# Antibody variants against a bacterial ABM domain

Our target was a bacterial ABM domain-containing protein. The site was mostly helical, with a loop and a strand alongside.

The target sequence: MLVVVAVMKAKAGMEQELEKALKEMVPKVEAEKDTFVYTLHRAKKEPGKFLMYEKYTNKEALTQHSSTPYFMELFGKIGSMLDGAPVIDIYEDLVGIREKK

The starting antibody Fv: VH: QVQLQQSGPRLVRPSQTLSLTCAISGDSISREFVLWSWIRQSPSRGLEWLGRTFYEGKFHNDYAVSVKSRITVNPDTSRNQFTLQLNSVTPEDTALYYCARRNIGSDSDEDSALDYWGQGTLVTVSS VL: QSALTQPASVSGSPGQSITISCTGTSSDVLVYGDVNWYQQHPDKAPKVLLYEDSKRPSGVSSRFSGSKSGNTASLTISGLQAEDQADYHCSSVDIVQRPVFGGGTKLTVL

Modelled complex:
């Protein structure tokens, strides 16, 4: 599986607006058949710094997610809120523990 | 075999609307996870993506920031084609215009690339 | 300007190998997206030469090879031939999958 870690920082004074926009995105991803994890995190020691942890079947699934109308709409909205470009790193699954309920 | 056939006028006066058509054979404008783009080429700017139309539940459009206020891309399912309209043209819009396809579906081998291109239409904007 | 930087021109003699570079103007643009290469002969549309950094479509000679390391991609043409004289464009995508292009490289075969 393909793992994406996307880190986004808000401009000073835009922390709550960025958080709201990112939170609103998460439910829209639920219908994506090949997106298995899409979890928003807030940095504990840095206000306005967020991490999206994402997991996809493969590269095609990531490409399709990135081409959705709501993803384009999100980046149209948050572009003015961001302090610099998002930092995106892509990983391949190696090994993990069983997910707990 | 997928083929993209372009048509439209080659000369447009300043302040008028540039209008081009791309007719699709061997594929469908409404196939999900296929992106249908307009791209232009000039000596000063090279290749420049202008916008796209695509179907995901309904048709959606996405435009380059540089032309967003002037561009419209219209799909036409009955004719299996899509059009470019670029309003208020200036001589800086003189370019060779292409339509192109990108298939990002699970059936694509070349999902990162624009795999089929129209033949190109040289449009001159001049008084 | 372009999100991707290419040399404006390169030249080589028949039988030589040449390399065309493509570098993202911001630090990670090519780390994020796949690099495609297009070959364009005069008066013709671009055609896919390489996709997904290094993969060749059916019918493209193995003389064409690609690589990517960090924010720089390379197209290598080995055993240079007269018909290789063309424009070469690198391309990638932004975060919402919009195409971005290099400025293009004119290859002259002497």
């Amino acid at each position: 599986m393909l793992v994406v870690v996307a880190v986004m920082k808000a401009k000073a004074g835009m922390e709550q607006e960025l958080e709201k926009a990112l939170k609103e995105m998460v439910p829209k991803v639920e219908a994506e058949k090949d997106t298995f994890v899409y979890t928003l995190h807030r940095a504990k020691k840095e206000p306005g710094k967020f991490l999206m942890y994402e997991k996809y079947t493969n590269k095609e699934a990531l490409t399709q997610h990135s081409s959705t109308p709501y993803f384009m709409e999100l980046f149209g909205k948050i572009g003015s809120m961001l302090d610099g470009a998002p930092v995106i790193d892509i990983y391949e699954d190696l090994v993990g523990i069983r997910e707990k309920k | 075999q997928v083929q993209l056939q372009q048509s439209g006028p080659r000369l447009v006066r300043p302040s008028q609307t540039l209008s081009l058509t791309c007719a699709i054979s061997g594929d469908s404008i409404s196939r999900e996870f296929v992106l249908w783009s307009w791209i232009r080429q000039s000596p000063s700017r090279g290749l420049e993506w202008l916008g796209r139309t695509f179907y995901e539940g309904k048709f959606h459009n996405d435009y380059a920031v540089s032309v967003k206020s002037r561009i419209t891309v219209n799909p036409d399912t009955s004719r299996n084609q899509f059009t470019l309209q670029l309003n208020s043209v200036t001589p800086e819009d003189t370019a060779l215009y292409y339509c192109a396809r990108r298939n990002i579906g699970s059936d694509s081998d070349e999902d990162s690339a624009l795999d089929y291109w129209g033949q190109g239409t040289l449009v001159t904007v001049s008084s | 300007q372009s999100a991707l930087t290419q040399p404006a021109s390169v030249s080589g003699s028949p039988g030589q190998s040449i390399t065309i570079s493509c570098t993202g103007t911001s630090s990670d643009v090519l780390v994020y997206g796949d690099v495609n290469w297009y070959q364009q002969h005069p008066d013709k549309a671009p055609k896919v030469l390489l996709y997904e950094d290094s993969k060749r479509p059916s019918g493209v000679s193995s003389r064409f090879s690609g690589s990517k390391s960090g924010n720089t991609a390379s197209l290598t043409i080995s055993g240079l031939q007269a018909e290789d004289q063309a424009d070469y464009h690198c391309s990638s995508v932004d975060i919402v999958q919009r195409p971005v292009f290099g400025g293009g490289t004119k290859l002259t075969v002497l």

No binding was measured; every structure and outcome here came from computational prediction. I'll mark antibody residues HC or LC for heavy or light chain, numbered sequentially along each, and leave target residues without a prefix.

The site ran from charged K59 and E60, through polar T63, Q64, S66 and S67, to a hydrophobic surface including P69, F71, M72, F75, P86 and I88. Each design was built on and compared with the best so far, which I'll call the parent.

## HC D111F

We began in CDR-H3, where HC D111 sat near the like charge of E60. The predicted affinity conferred by HC D111F exceeded the parent's, and the change was kept.

The phenylalanine lay against E60 and T63, while HC E56 gained contact with P69. The change probably both relieved repulsion and added packing.

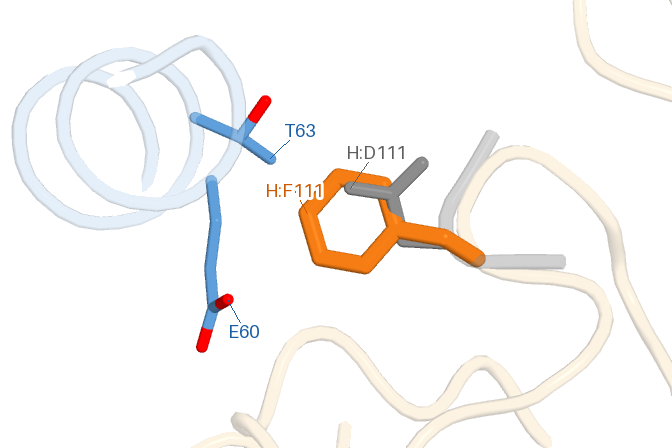
HC D111F beside E60 and T63, with the old side chain gray, the new one orange and target residues blue. Each close-up shows one of several predicted models, with close polar atoms joined by dashes; the text counts only contacts that most of the models share.

## HC L35H

In CDR-H1, HC L35 only grazed S67. The HC L35H form was predicted to perform better than the parent, and replaced it.

Histidine made similarly faint contact, but LC Q97 now reached S67. The benefit may have been indirect, through the seating of neighbouring loops.

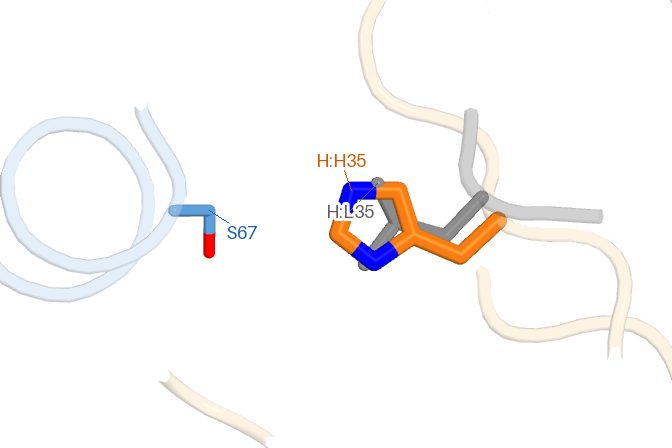
HC L35H near target S67.

## HC R102Y

Back in CDR-H3, HC R102 brushed T63 and S67. Under HC R102Y, predicted binding was far worse, so arginine stayed.

Tyrosine found no lasting contact. HC F111 lost E60 and T63, and the backbone hydrogen bond to Q64 moved from HC I104 to HC G105. That suggested the arginine had been supporting the loop's shape.

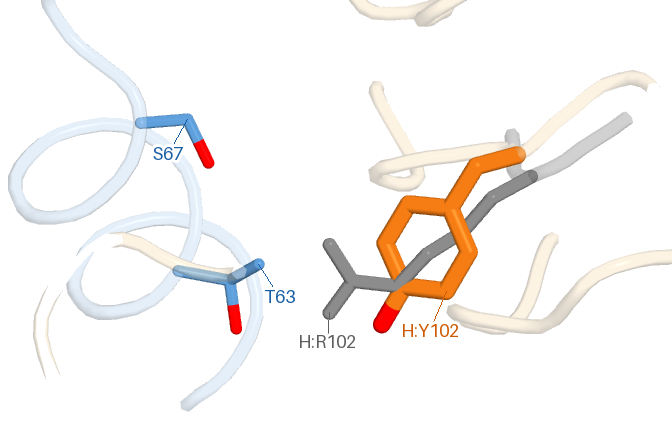
HC R102Y with target T63 and S67.

## HC H60Y

HC H60, in CDR-H2, rested on P69. Against the parent, HC H60Y likely tied on predicted binding, and was set aside.

Tyrosine met the same proline. Apparently either ring offered a suitable flat face.

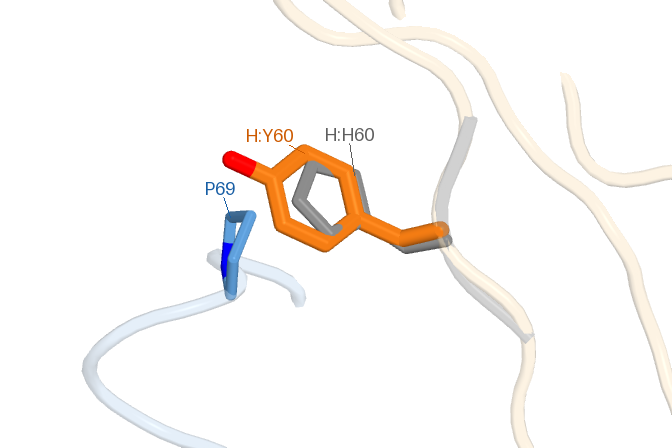
HC H60Y beside target P69.

## HC F33S

HC F33, in CDR-H1, leaned against Q64. With HC F33S, the complex was predicted to form as readily as before, and the parent stood.

Serine made a hydrogen bond to Q64, which may have compensated for the lost ring.

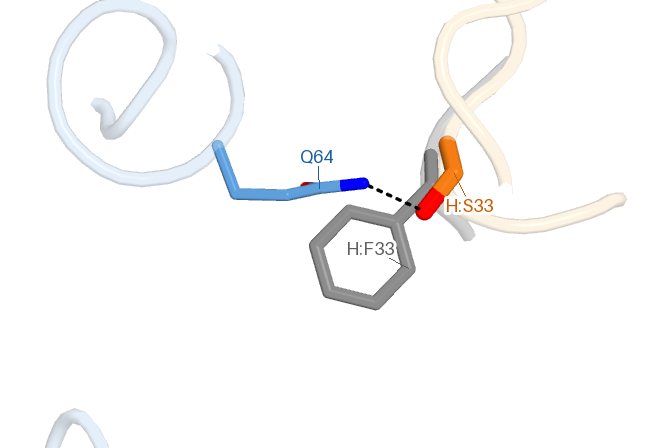
HC F33S beside target Q64.

## LC Q97T

Over in CDR-L3, LC Q97 spanned T63, S66 and S67. The computed affinity with LC Q97T roughly equalled the parent's, so glutamine remained.

The shorter threonine gave up T63, still touched S66 and hydrogen-bonded to S67. On this hydroxyl-rich surface, that looked like an even trade.

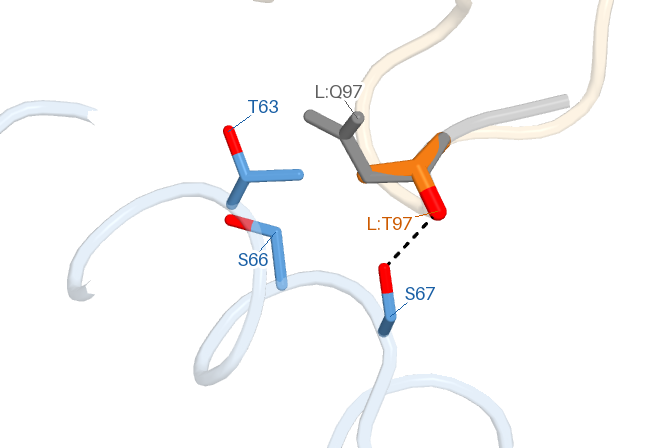
LC Q97T with target T63, S66 and S67.

## HC S106N and LC Y32L

HC S106 in CDR-H3 skimmed E60, while LC Y32 in CDR-L1 lay against I88. The form carrying HC S106N and LC Y32L was predicted to perform on a par with the parent, and neither change was kept.

Asparagine lightly touched E60 and Q64, leucine maintained the I88 contact, and LC I95 lost P86. Leucine seemed an adequate partner for I88, though opposing effects could have cancelled.

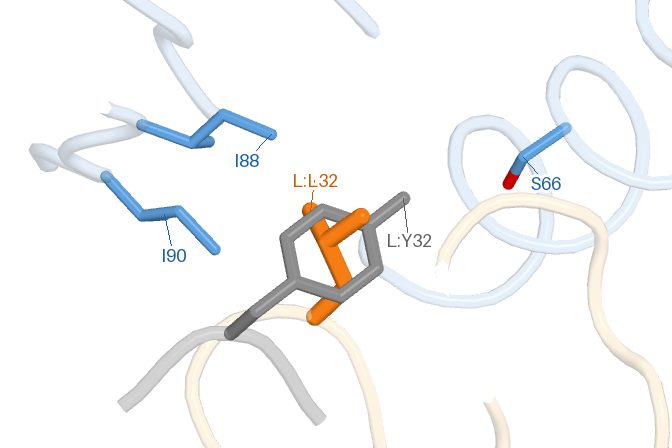
LC Y32L with target S66, I88 and I90.

## HC I104M

HC I104, in CDR-H3, packed against T63 and Q64, with a backbone hydrogen bond to the latter. Under HC I104M, modelled binding was essentially unaffected, and isoleucine stayed.

Methionine contacted T63 and S67 instead. The backbone bond survived, and perhaps mattered more than side-chain shape.

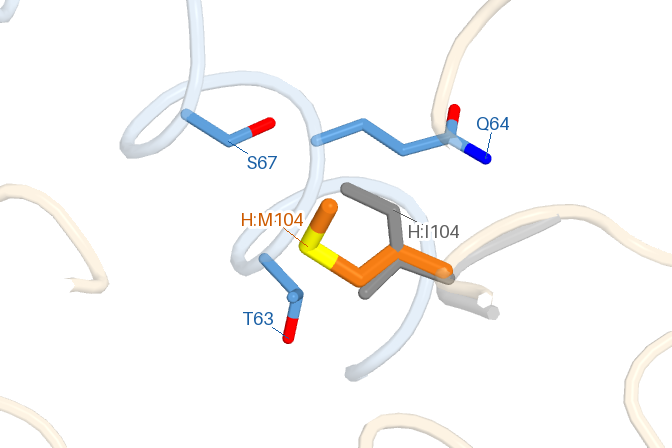
HC I104M with target T63, Q64 and S67.

## LC I95L

LC I95, in CDR-L3, nestled among F71, F75, P86 and I88. Against the parent, LC I95L likely tied on computed binding, and went no further.

Leucine lost F71 but held the others, presumably covering this hydrophobic patch about as well.

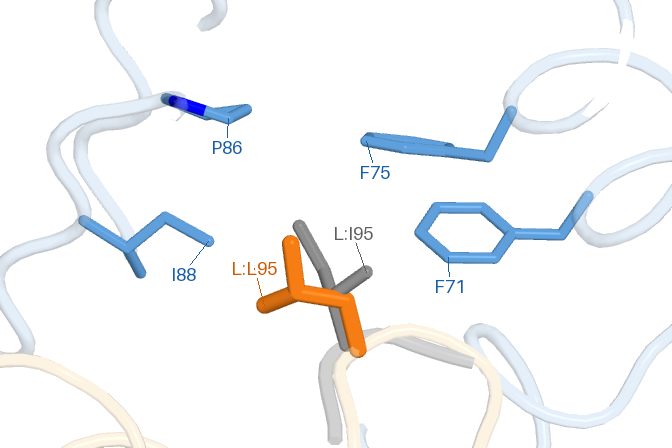
LC I95L among target F71, F75, P86 and I88.

## HC H35F and HC F54I

HC H35 scarcely reached S67, whereas HC F54 in CDR-H2 covered P69 and M72. With HC H35F and HC F54I together, the complex was predicted to form less readily, and both were dropped.

The new phenylalanine pressed against S67, but isoleucine had no stable contact. HC E56 exchanged its P69 contact for a hydrogen bond to S67, and LC I95 lost P86. Removing the ring over P69 and M72 was a plausible cause, but neither change was tested alone.

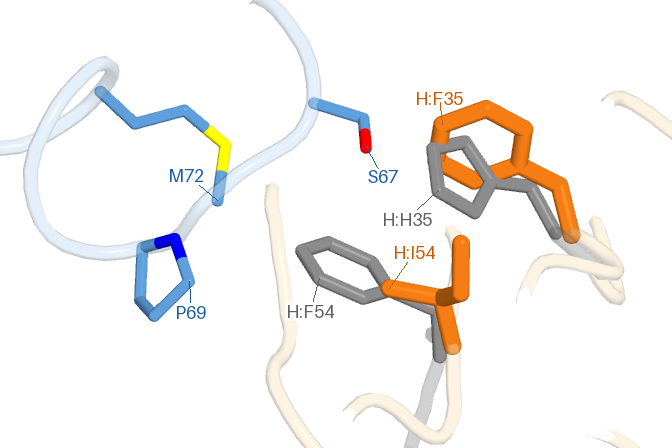
HC H35F and HC F54I with target S67, P69 and M72.

## LC Y32F

The parent's LC Y32 still rested on I88. The expected affinity conferred by LC Y32F about matched the parent's, so tyrosine remained.

Phenylalanine only brushed I88 and I90. Neither the hydroxyl nor close packing against I88 appeared essential here.

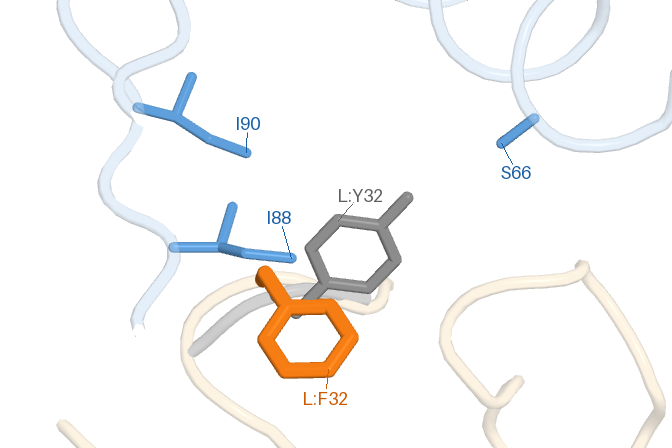
LC Y32F with target S66, I88 and I90.

## HC F111D

HC F111 lay across E60 and T63, and HC F111D restored the starting residue. This form was predicted to perform worse than the parent, so phenylalanine stayed.

Aspartate hardly touched E60, while HC E56 lost P69 and LC I95 lost P86. The reversal supported the idea that a ring suited this spot better than an acid.

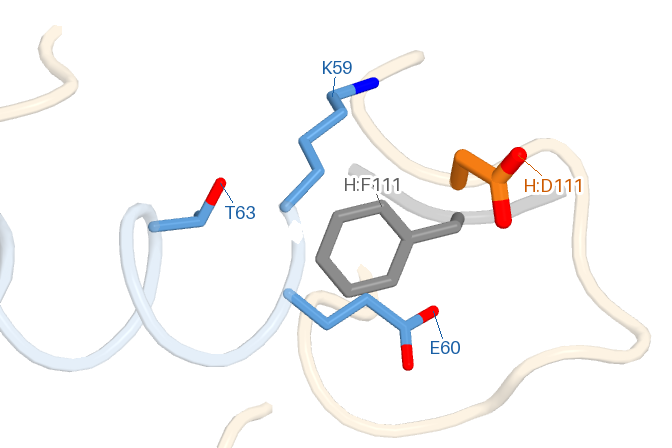
HC F111D with target K59, E60 and T63.

## HC F33K and HC E110L

HC F33 contacted Q64, while HC E110 in CDR-H3 had no consistent partner. Under HC F33K and HC E110L, predicted binding was about unchanged, and the parent was retained.

Lysine also lay against Q64, and leucine stayed clear of the target. As with serine earlier, HC position 33 seemed accommodating.

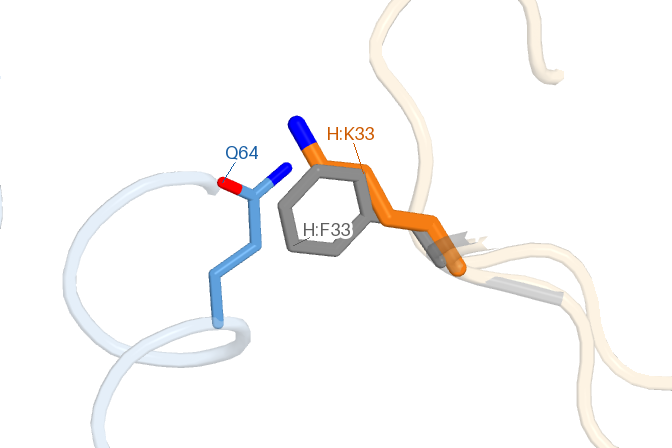
HC F33K beside target Q64.

## HC I104V

We returned to HC I104, against T63 and Q64. Compared with the parent, HC I104V likely tied on modelled binding, and was not adopted.

Valine kept T63 and the backbone bond, but no longer packed against Q64. Elsewhere, LC E52 lost its salt bridge to K59, and LC K68 came near that same positive charge. The contacts did not explain why this cost so little.

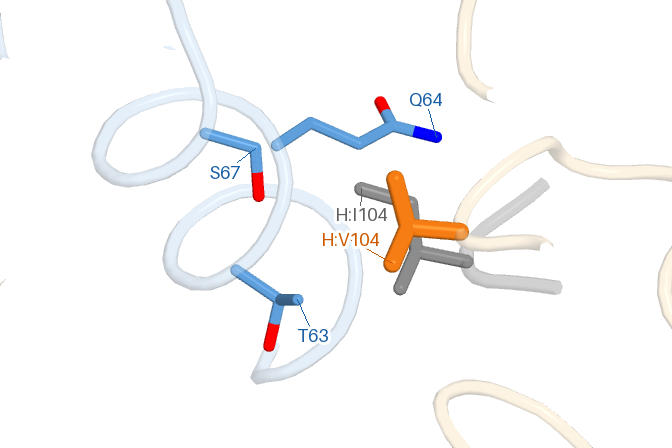
HC I104V with target T63, Q64 and S67.

## HC E56D and LC L30G

HC E56 in CDR-H2 touched P69, while LC L30 in CDR-L1 made no sustained contact. With HC E56D and LC L30G, the complex was predicted to form more readily, and both were kept.

Aspartate only grazed P69, and glycine had no regular partner, but LC Y32 moved from I88 to L62 and S66. Glycine may have let CDR-L1 resettle, although the two changes were never separated.

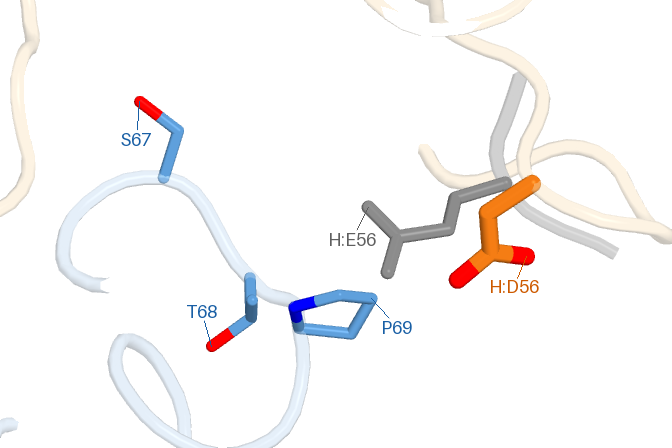
HC E56D with target S67, T68 and P69.

## HC D111F, HC L35H, HC E56D and LC L30G together

That design was the best overall, with predicted binding far better than the start's.

Its sequence: VH: QVQLQQSGPRLVRPSQTLSLTCAISGDSISREFVHWSWIRQSPSRGLEWLGRTFYDGKFHNDYAVSVKSRITVNPDTSRNQFTLQLNSVTPEDTALYYCARRNIGSDSDEFSALDYWGQGTLVTVSS VL: QSALTQPASVSGSPGQSITISCTGTSSDVGVYGDVNWYQQHPDKAPKVLLYEDSKRPSGVSSRFSGSKSGNTASLTISGLQAEDQADYHCSSVDIVQRPVFGGGTKLTVL

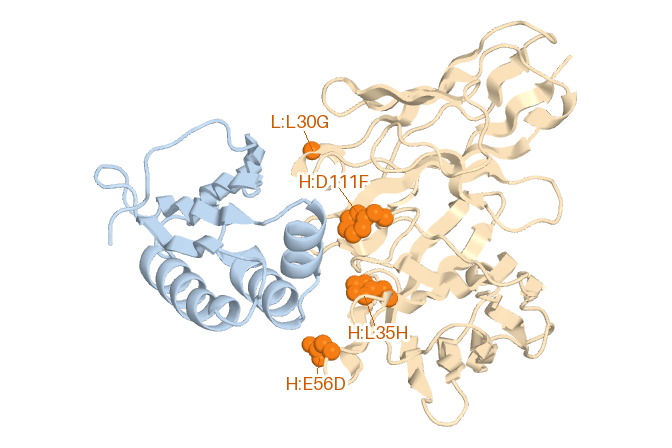
The final complex, with the target pale blue, the antibody pale orange and side chains differing from the start as orange spheres.

So what did this target want? The predictions favored aliphatic side chains at LC 95 and LC 96 over the patch around F71 and F75, and rings at HC 54 and HC 60 against P69. At the charged end, they favored phenylalanine at HC 111, with acidic LC D34 pairing with K59. In between, the best model used a polar side chain at LC 97, packing from LC Y32, and backbone hydrogen bonds from HC I104 to Q64 and HC S106 to E60.

Residues with little direct contact counted too: the predictions favored HC H35, HC R102, and the pairing of HC D56 with LC G30. HC 33 tolerated varied chemistry, and HC 104 accepted other hydrophobic side chains. The things to avoid, by these predictions, were an acid at HC 111 beside E60, tyrosine at HC 102, and the combination of HC H35F with HC F54I.